# A nanobody against a RelE/ParE family toxin

The surface covered by this nanobody combined several strands, adjoining loops and an acidic stretch of helix, with nonpolar side chains lying among charged ones. It belonged to a type II toxin-antitoxin system RelE/ParE family toxin from Candidatus Pacearchaeota. All structures and binding effects were computed, and only experiments could confirm them.

Target sequence: MRILKPSEVVFAEDQIENDFNKLNNKEDIKKGILRAIEDIKQNAFCGIPIPKRLFPKEYVQKYQINNLWKYDLPDGWRLIYSLKTPSKIQILAIILEWFDHKEYERRFHYH

Starting nanobody: EVQLVESGGGVVQPGGSLRLSCVASRITSRLLAMAWYRQTPGNQRDWLATITVDGTTRYADSVKGRFTVSRDNAKNTVYLQMNSLRPEDTALYYCRDEINGYWGQGTLVTVSS

Predicted starting complex, target first:
Amino acid sequence: MRILKPSEVVFAEDQIENDFNKLNNKEDIKKGILRAIEDIKQNAFCGIPIPKRLFPKEYVQKYQINNLWKYDLPDGWRLIYSLKTPSKIQILAIILEWFDHKEYERRFHYH
Amino acid sequence: EVQLVESGGGVVQPGGSLRLSCVASRITSRLLAMAWYRQTPGNQRDWLATITVDGTTRYADSVKGRFTVSRDNAKNTVYLQMNSLRPEDTALYYCRDEINGYWGQGTLVTVSS
Repeated sequence: MRILKPSEVVFAEDQIENDFNKLNNKEDIKKGILRAIEDIKQNAFCGIPIPKRLFPKEYVQKYQINNLWKYDLPDGWRLIYSLKTPSKIQILAIILEWFDHKEYERRFHYH
Repeated sequence: EVQLVESGGGVVQPGGSLRLSCVASRITSRLLAMAWYRQTPGNQRDWLATITVDGTTRYADSVKGRFTVSRDNAKNTVYLQMNSLRPEDTALYYCRDEINGYWGQGTLVTVSS
């Protein structure tokens, strides 16, 4: 992507960050999330935007977000994040969840 | 709904220092990004500094090097340390939850000899 929009990356909740920290460093999923964080820091738009019609209602209600992005992880897992601009010169990328292919389809109600 | 209360404003001489506090209560989710703004009569609120939950900071050029934002996540409190104060720093100072858009009511800082 030729448009680079650097960001700061945070986890949406203490429990989400704790779940990340509990992952074993040898797990492909942990390595994948670490790679995703670095890629998102360098370019907030590195993921794939999710169409608004697919947004789970709980995300919109809980986080007051108007955009969701997915970043593909190993073995069909997905990392879900959202972008905010808490100042005019700063993009904040907010990690919401990660889950496998089956859980992703269930949560986003494909089709 | 988050409630934000600023404190620590007052009258200080030029060259002086002052530390503002912003205490957040009624929190239902993490305070991901907190910011300080200031406002003079007849003007829009000017952004000064932002601090994210992981401690990353950003500053407006007008205060860089003189003001320092910090936070204590255990106390849900954000601070603004203001050094080398000038008369043009006289303003009503607000903290803001930058994700959810909530404002405090402000604390007045007057820099006058």

Residues are numbered sequentially along each chain, without an antibody numbering scheme. Every mutation was made in the nanobody, and each variant was built on, and compared with, the best design so far.

1. The first variant had asparagine in place of Leu32 (CDR1), lysine in place of Thr50 and glutamate in place of Asp54 (both CDR2). Leu32 had rested on the target's Ala12 and Ile94, while Thr50 only grazed target Pro86, Ser87 and Gln90, and Asp54 only grazed Val9 and Val10. By the model, the variant was far less likely to bind, and no reliable pose emerged. Losing leucine's nonpolar contact may have contributed, but the three effects could not be separated.

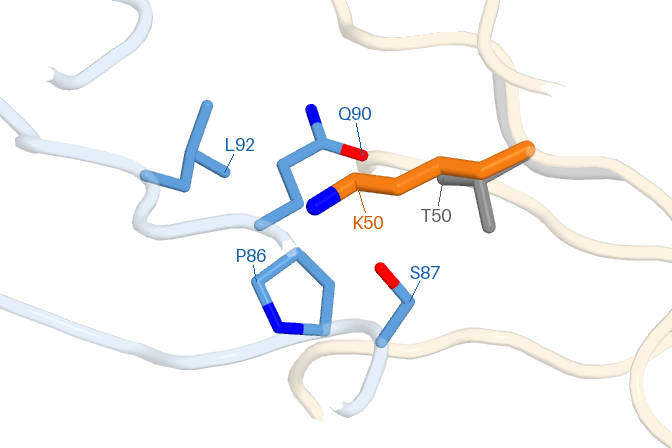
Lysine in place of Thr50, laid onto the earlier pose near target Pro86, Ser87, Gln90 and Leu92, with the old side chain gray, the new one orange and the target blue. Only one of the repeated predictions is pictured each time, with dashes for its possible hydrogen bonds; a bond that most other predictions lack is treated as absent in the text.

2. Tyrosine was put in place of Asp54, which had scarcely reached the target's Val9 and Val10. The result was superior by the score and was carried forward. Tyr54 lay against target Val10 and Glu17 and formed hydrogen bonds to Glu17 and the Phe11 backbone, while the nanobody's Thr52 gained one to target Glu8. A neutral ring with a hydroxyl probably suited this partly nonpolar, partly acidic patch better than a short carboxylate.

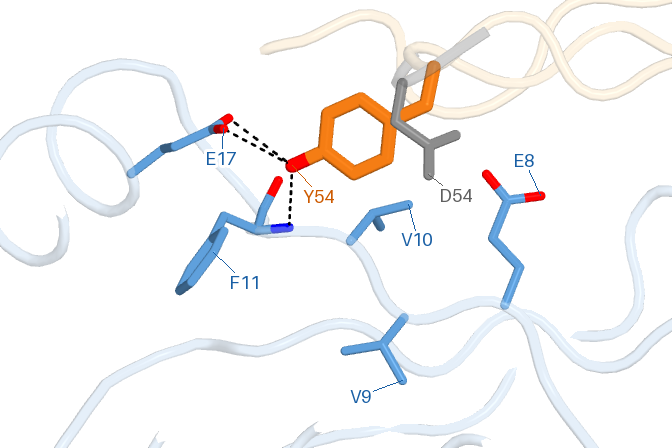
Tyrosine in place of Asp54, with target Glu8, Val9, Val10, Phe11 and Glu17.

3. Next came tyrosine in place of Ala33, a CDR1 residue that sat against the target's Pro86. This variant was inferior by the score. The ring kept that contact and also reached target Leu92, so the contacts alone did not explain the decline. The site may have been too tight for it.

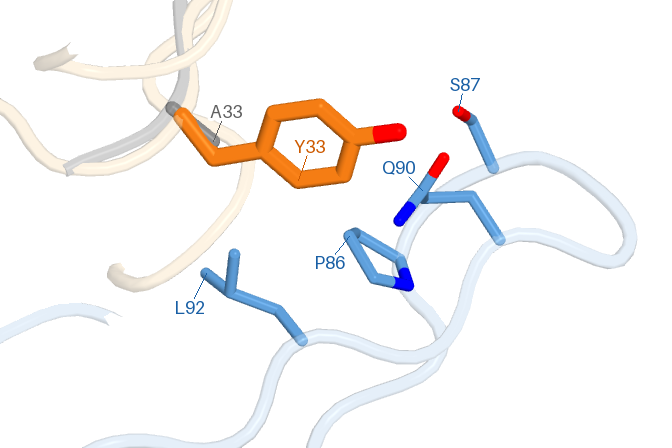
Tyrosine in place of Ala33, with target Pro86, Ser87, Gln90 and Leu92.

4. Aspartate was tried in place of Arg30 in CDR1. The arginine had formed salt bridges with the target's Asp14 and Glu17, hydrogen-bonded to the Phe11 backbone and lain along Ala12 and Glu13. Binding became far less likely, by the model, which could not place the nanobody with confidence. Reversing the charge presumably exchanged two salt bridges for repulsion.

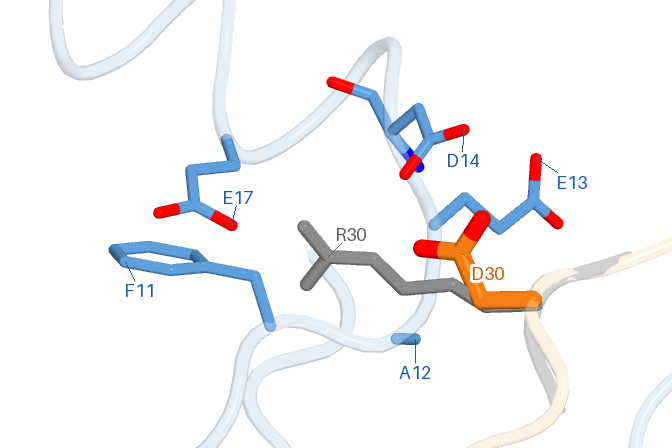
Aspartate in place of Arg30, laid onto the earlier pose beside target Phe11, Ala12, Glu13, Asp14 and Glu17.

5. This variant combined serine in place of Thr56 and lysine in place of Arg58 (both CDR2) with leucine in place of Glu98 (CDR3). Thr56 had hydrogen-bonded to the target's Glu8, Arg58 had touched target Ile89, and Glu98 target Pro86. The model judged it more likely to bind, and it became the best design so far. In a shifted pose, Ser56 kept the Glu8 bond, and Lys58 lay against Ile89 and Gln90, bonding to the Ile89 backbone. Leu98 covered Pro86 and Leu92, its backbone bonding to target Lys84. The nanobody's Ser29 and Arg30 gained hydrogen bonds with target Asp14, as Arg30 left Phe11, Ala12 and Glu13. No single mutation could be credited.

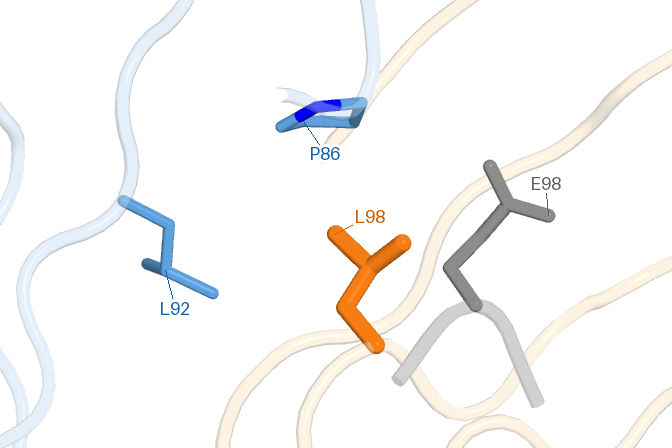
Leucine in place of Glu98, with target Pro86 and Leu92.

6. Glycine in place of Leu98 removed the side chain that covered the target's Pro86 and Leu92. By the score, the variant was about level, and leucine was retained. Gly98 hardly touched Pro86 and lacked the Lys84 bond, while CDR1 traded its new Asp14 contacts for the earlier ones with target Phe11, Ala12 and Glu13. Leucine's packing was apparently dispensable.

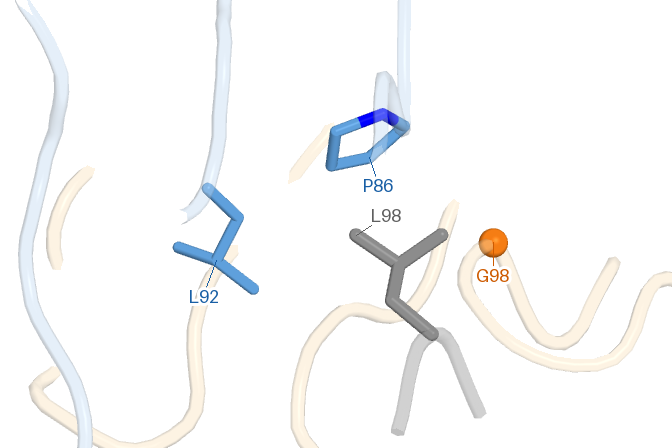
Glycine in place of Leu98, with target Pro86 and Leu92.

7. The same site, over the target's Pro86 and Leu92, then received tryptophan in place of Leu98. This proved far inferior by the score. Trp98 touched target Pro86 and Gln90, without the Leu92 contact or the Lys84 bond, and CDR1 rearranged as it had with glycine. Since glycine had tolerated those same losses, excess bulk was the likelier cause.

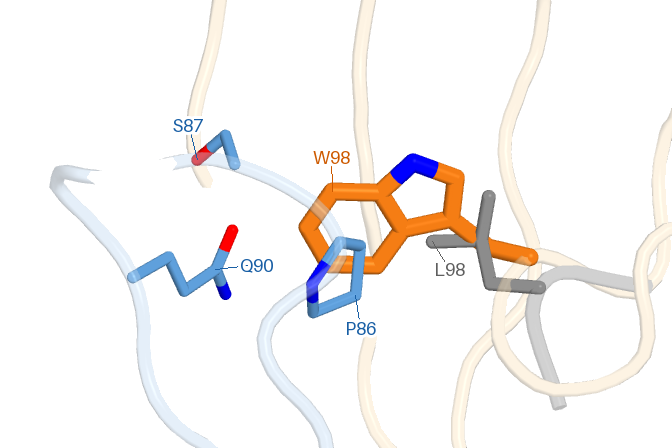
Tryptophan in place of Leu98, with the old binder laid onto the new pose near target Pro86, Ser87 and Gln90.

8. Histidine was introduced in place of Thr50, which by now touched and hydrogen-bonded to the target's Gln90. The modelled likelihood of binding was essentially unchanged, and threonine stayed. His50 still touched Gln90 but bonded to target Glu8 instead. The nanobody's Trp47 and Lys58 exchanged target Ile89 for other contacts, and Leu98 lost its Lys84 bond. Gains and losses seemed to cancel.

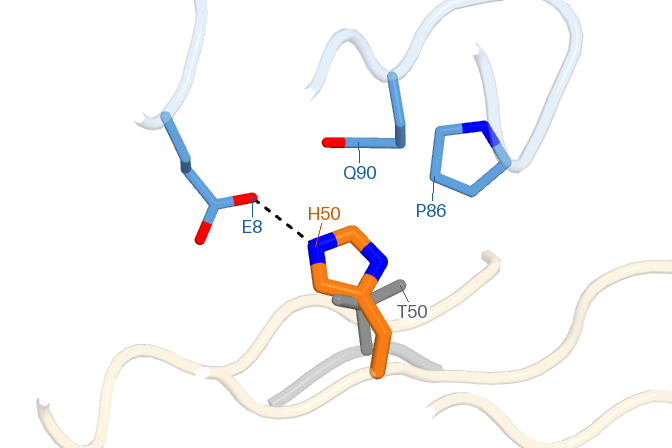
Histidine in place of Thr50, with target Glu8, Pro86 and Gln90.

9. Three mutations came together: leucine in place of Arg30, asparagine in place of Leu32 and glutamine in place of Lys58. Arg30 had paired with the target's Asp14 and Glu17, Leu32 had touched target Glu13, and Lys58 had engaged target Ile89 and Gln90. The variant was much less likely to bind, by the model. The nanobody moved, with Leu30 and Asn32 now meeting target Arg35, and Gln58 meeting Pro49. Loss of the salt bridges was a plausible cause, consistent with variant 4, though not isolated here.

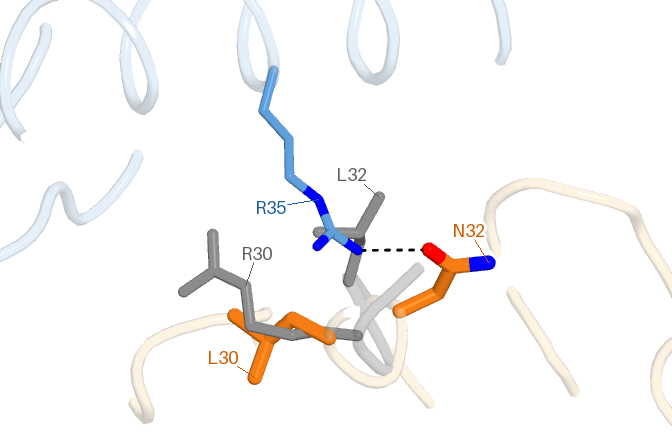
Leucine in place of Arg30 and asparagine in place of Leu32, with the old binder laid onto the new pose near target Arg35.

10. Serine in place of Tyr54 was joined by glutamate in place of Leu98 and leucine in place of Ile99 (CDR3). Tyr54 had engaged the target's Val10 and Glu17, Leu98 its Pro86 and Leu92, and Ile99 its Ala12 and Ile94; both CDR3 backbones had bonded to target Lys84. The score marked the combination as inferior. The pose shifted, Ser54 and Glu98 made only glancing contact, and Leu99 lay against Lys84 and Pro86. Given variant 2, losing the tyrosine probably accounted for part of the decline.

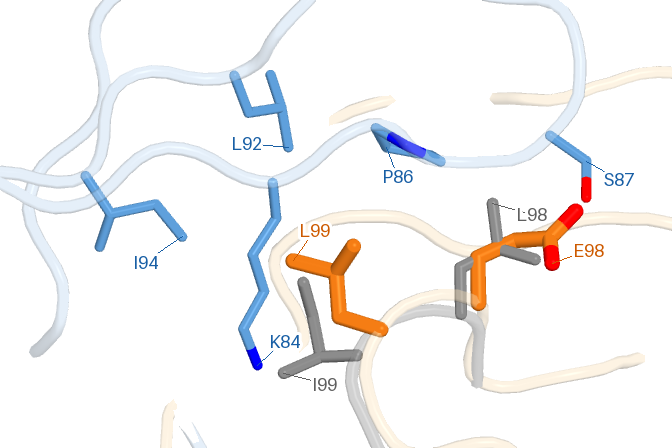
Glutamate in place of Leu98 and leucine in place of Ile99, with the old binder laid onto the new pose near target Lys84, Pro86, Ser87, Leu92 and Ile94.

11. Another variant carried leucine in place of Arg30, tyrosine in place of Ser56 and arginine in place of Leu98. The original residues had met, respectively, the target's Asp14 and Glu17, its Glu8, and its Lys84, Pro86 and Leu92. The model rated binding far less likely and found no dependable pose. Missing salt bridges and crowding at position 98 were both possible reasons, and the effect of Tyr56 remained unknown.

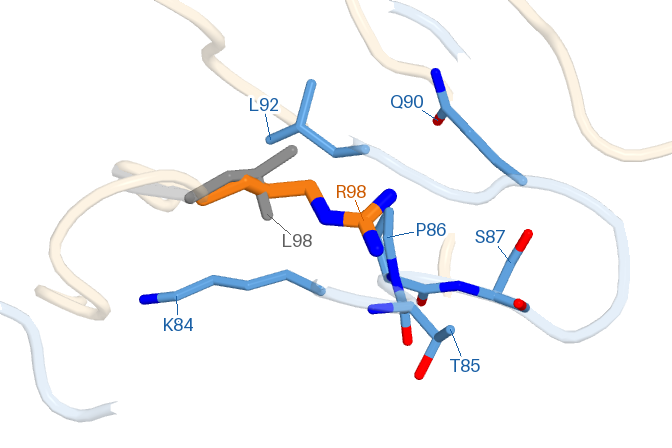
Arginine in place of Leu98, laid onto the earlier pose near target Lys84, Pro86, Gln90 and Leu92.

12. Arginine went in place of Ser29, a CDR1 residue that had touched the target's Asp14 and bonded to its backbone. Superior by the score, this variant became the best design so far. Arg29 only brushed target Ala12, Glu13 and Asp14, while the nanobody's Asn100 gained a hydrogen bond to the backbone of target Lys62. Direct contacts did not explain the gain, although added positive charge near the acidic patch may have helped.

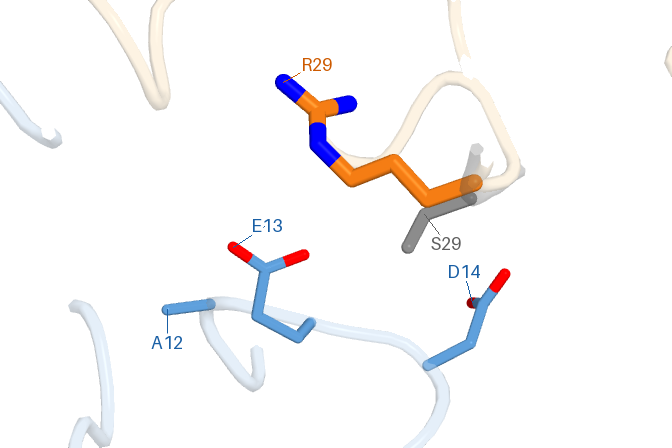
Arginine in place of Ser29, with target Ala12, Glu13 and Asp14.

13. Threonine was tested in place of Asn100, the CDR3 residue bonded to the target's Lys62 backbone. The score hardly moved, and asparagine was kept. Thr100 merely skimmed target Lys62, Tyr63, Gln64 and Lys84, suggesting that the lost bond had contributed little.

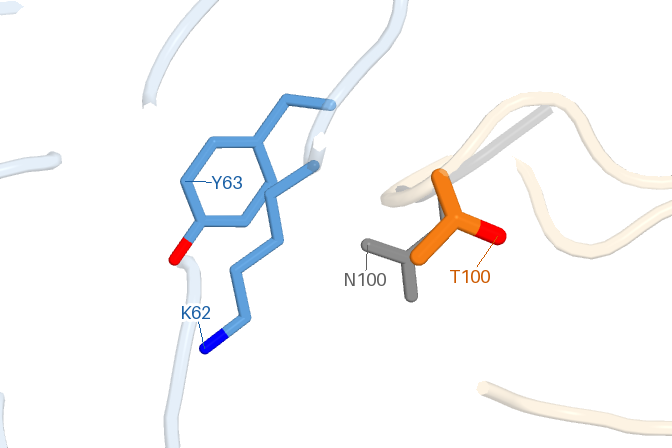
Threonine in place of Asn100, with target Lys62 and Tyr63.

14. Histidine in place of Asn100 offered a ring at the same contact with the target's Lys62. The variant was about as likely to bind, by the model, and was not adopted. His100 lay against target Lys62 and Tyr63 and bonded to Glu13, while the nanobody's Arg30, Leu32 and Ala33 each lost a contact. With three residues performing alike, the position appeared permissive.

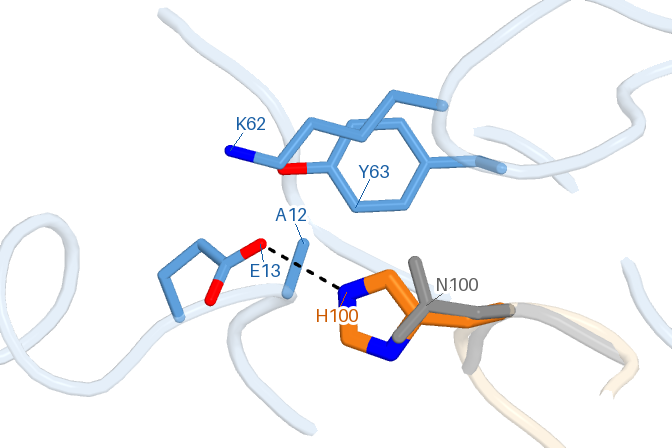
Histidine in place of Asn100, with target Ala12, Glu13, Lys62 and Tyr63.

15. Proline was put in place of Thr52, which rested on the target's Val10. The outcome was far inferior by the score, with no trustworthy pose. Proline restricts the backbone and lacks an amide hydrogen, so it may have distorted the CDR2 segment carrying Tyr54 and Ser56.

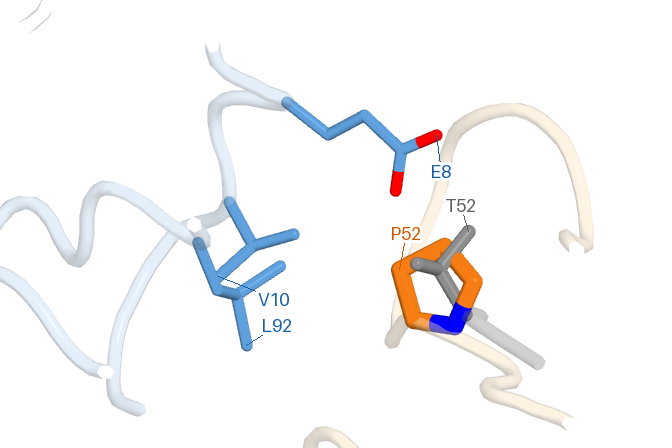
Proline in place of Thr52, with target Glu8, Val10 and Leu92.

16. Glycine in place of Leu32 was combined with aspartate in place of Thr50 and aspartate in place of Gly101 (CDR3). Leu32 had touched the target's Ala12 and Glu13, Thr50 had bonded to target Gln90, and Gly101 had lain at the fringe of target Lys84. Binding was far less likely, by the model, and no convincing pose was found. Lost packing or added negative charge could have been responsible.

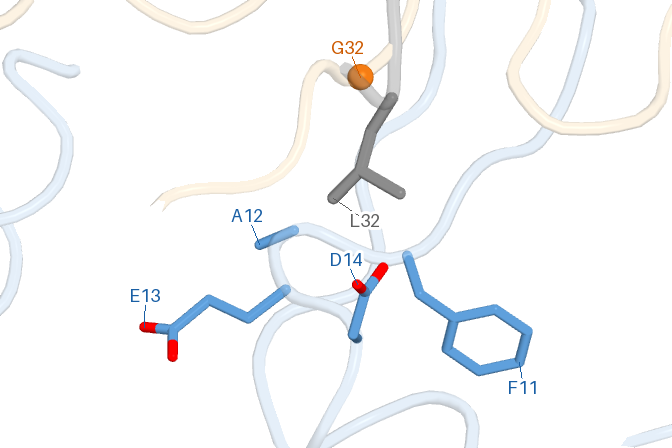
Glycine in place of Leu32, with target Phe11, Ala12, Glu13 and Asp14.

The best design overall was variant 12, which carried Arg29, Tyr54, Ser56, Lys58 and Leu98. It was far superior to the starting nanobody by the score, and its interface was predicted with confidence.

Final nanobody: EVQLVESGGGVVQPGGSLRLSCVASRITRRLLAMAWYRQTPGNQRDWLATITVYGSTKYADSVKGRFTVSRDNAKNTVYLQMNSLRPEDTALYYCRDLINGYWGQGTLVTVSS

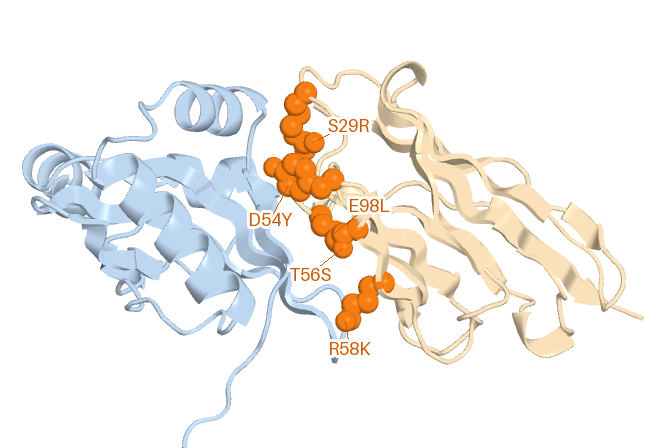
The whole final complex, with the target pale blue, the nanobody pale orange and the side chains that differ from the start as orange spheres.

The predictions favored positive charge facing the target's acidic helix, with nanobody Arg30 bridging Asp14 and Glu17 and Arg29 nearby. At position 54 they favored tyrosine, which could both cover target Val10 and bond to Glu17. The modelled interface also used small hydroxyl residues, Thr50 and Ser56, against target Gln90 and Glu8, and Lys58 against Ile89. Framework Tyr37 and Trp47 met the target's Pro86 loop, while Leu32 and Ile99 supplied nonpolar contact around target Ala12. These supporting residues were mostly not tested singly, though histidine served equally at position 50.

Position 100 accepted several polar residues, and position 98 accepted leucine or glycine. The predictions disfavored large aromatic residues at 33 and 98, proline at 52 and aspartate at 30. Every variant lacking Arg30 or Leu32 fared far worse, although Leu32 was only ever changed alongside other residues.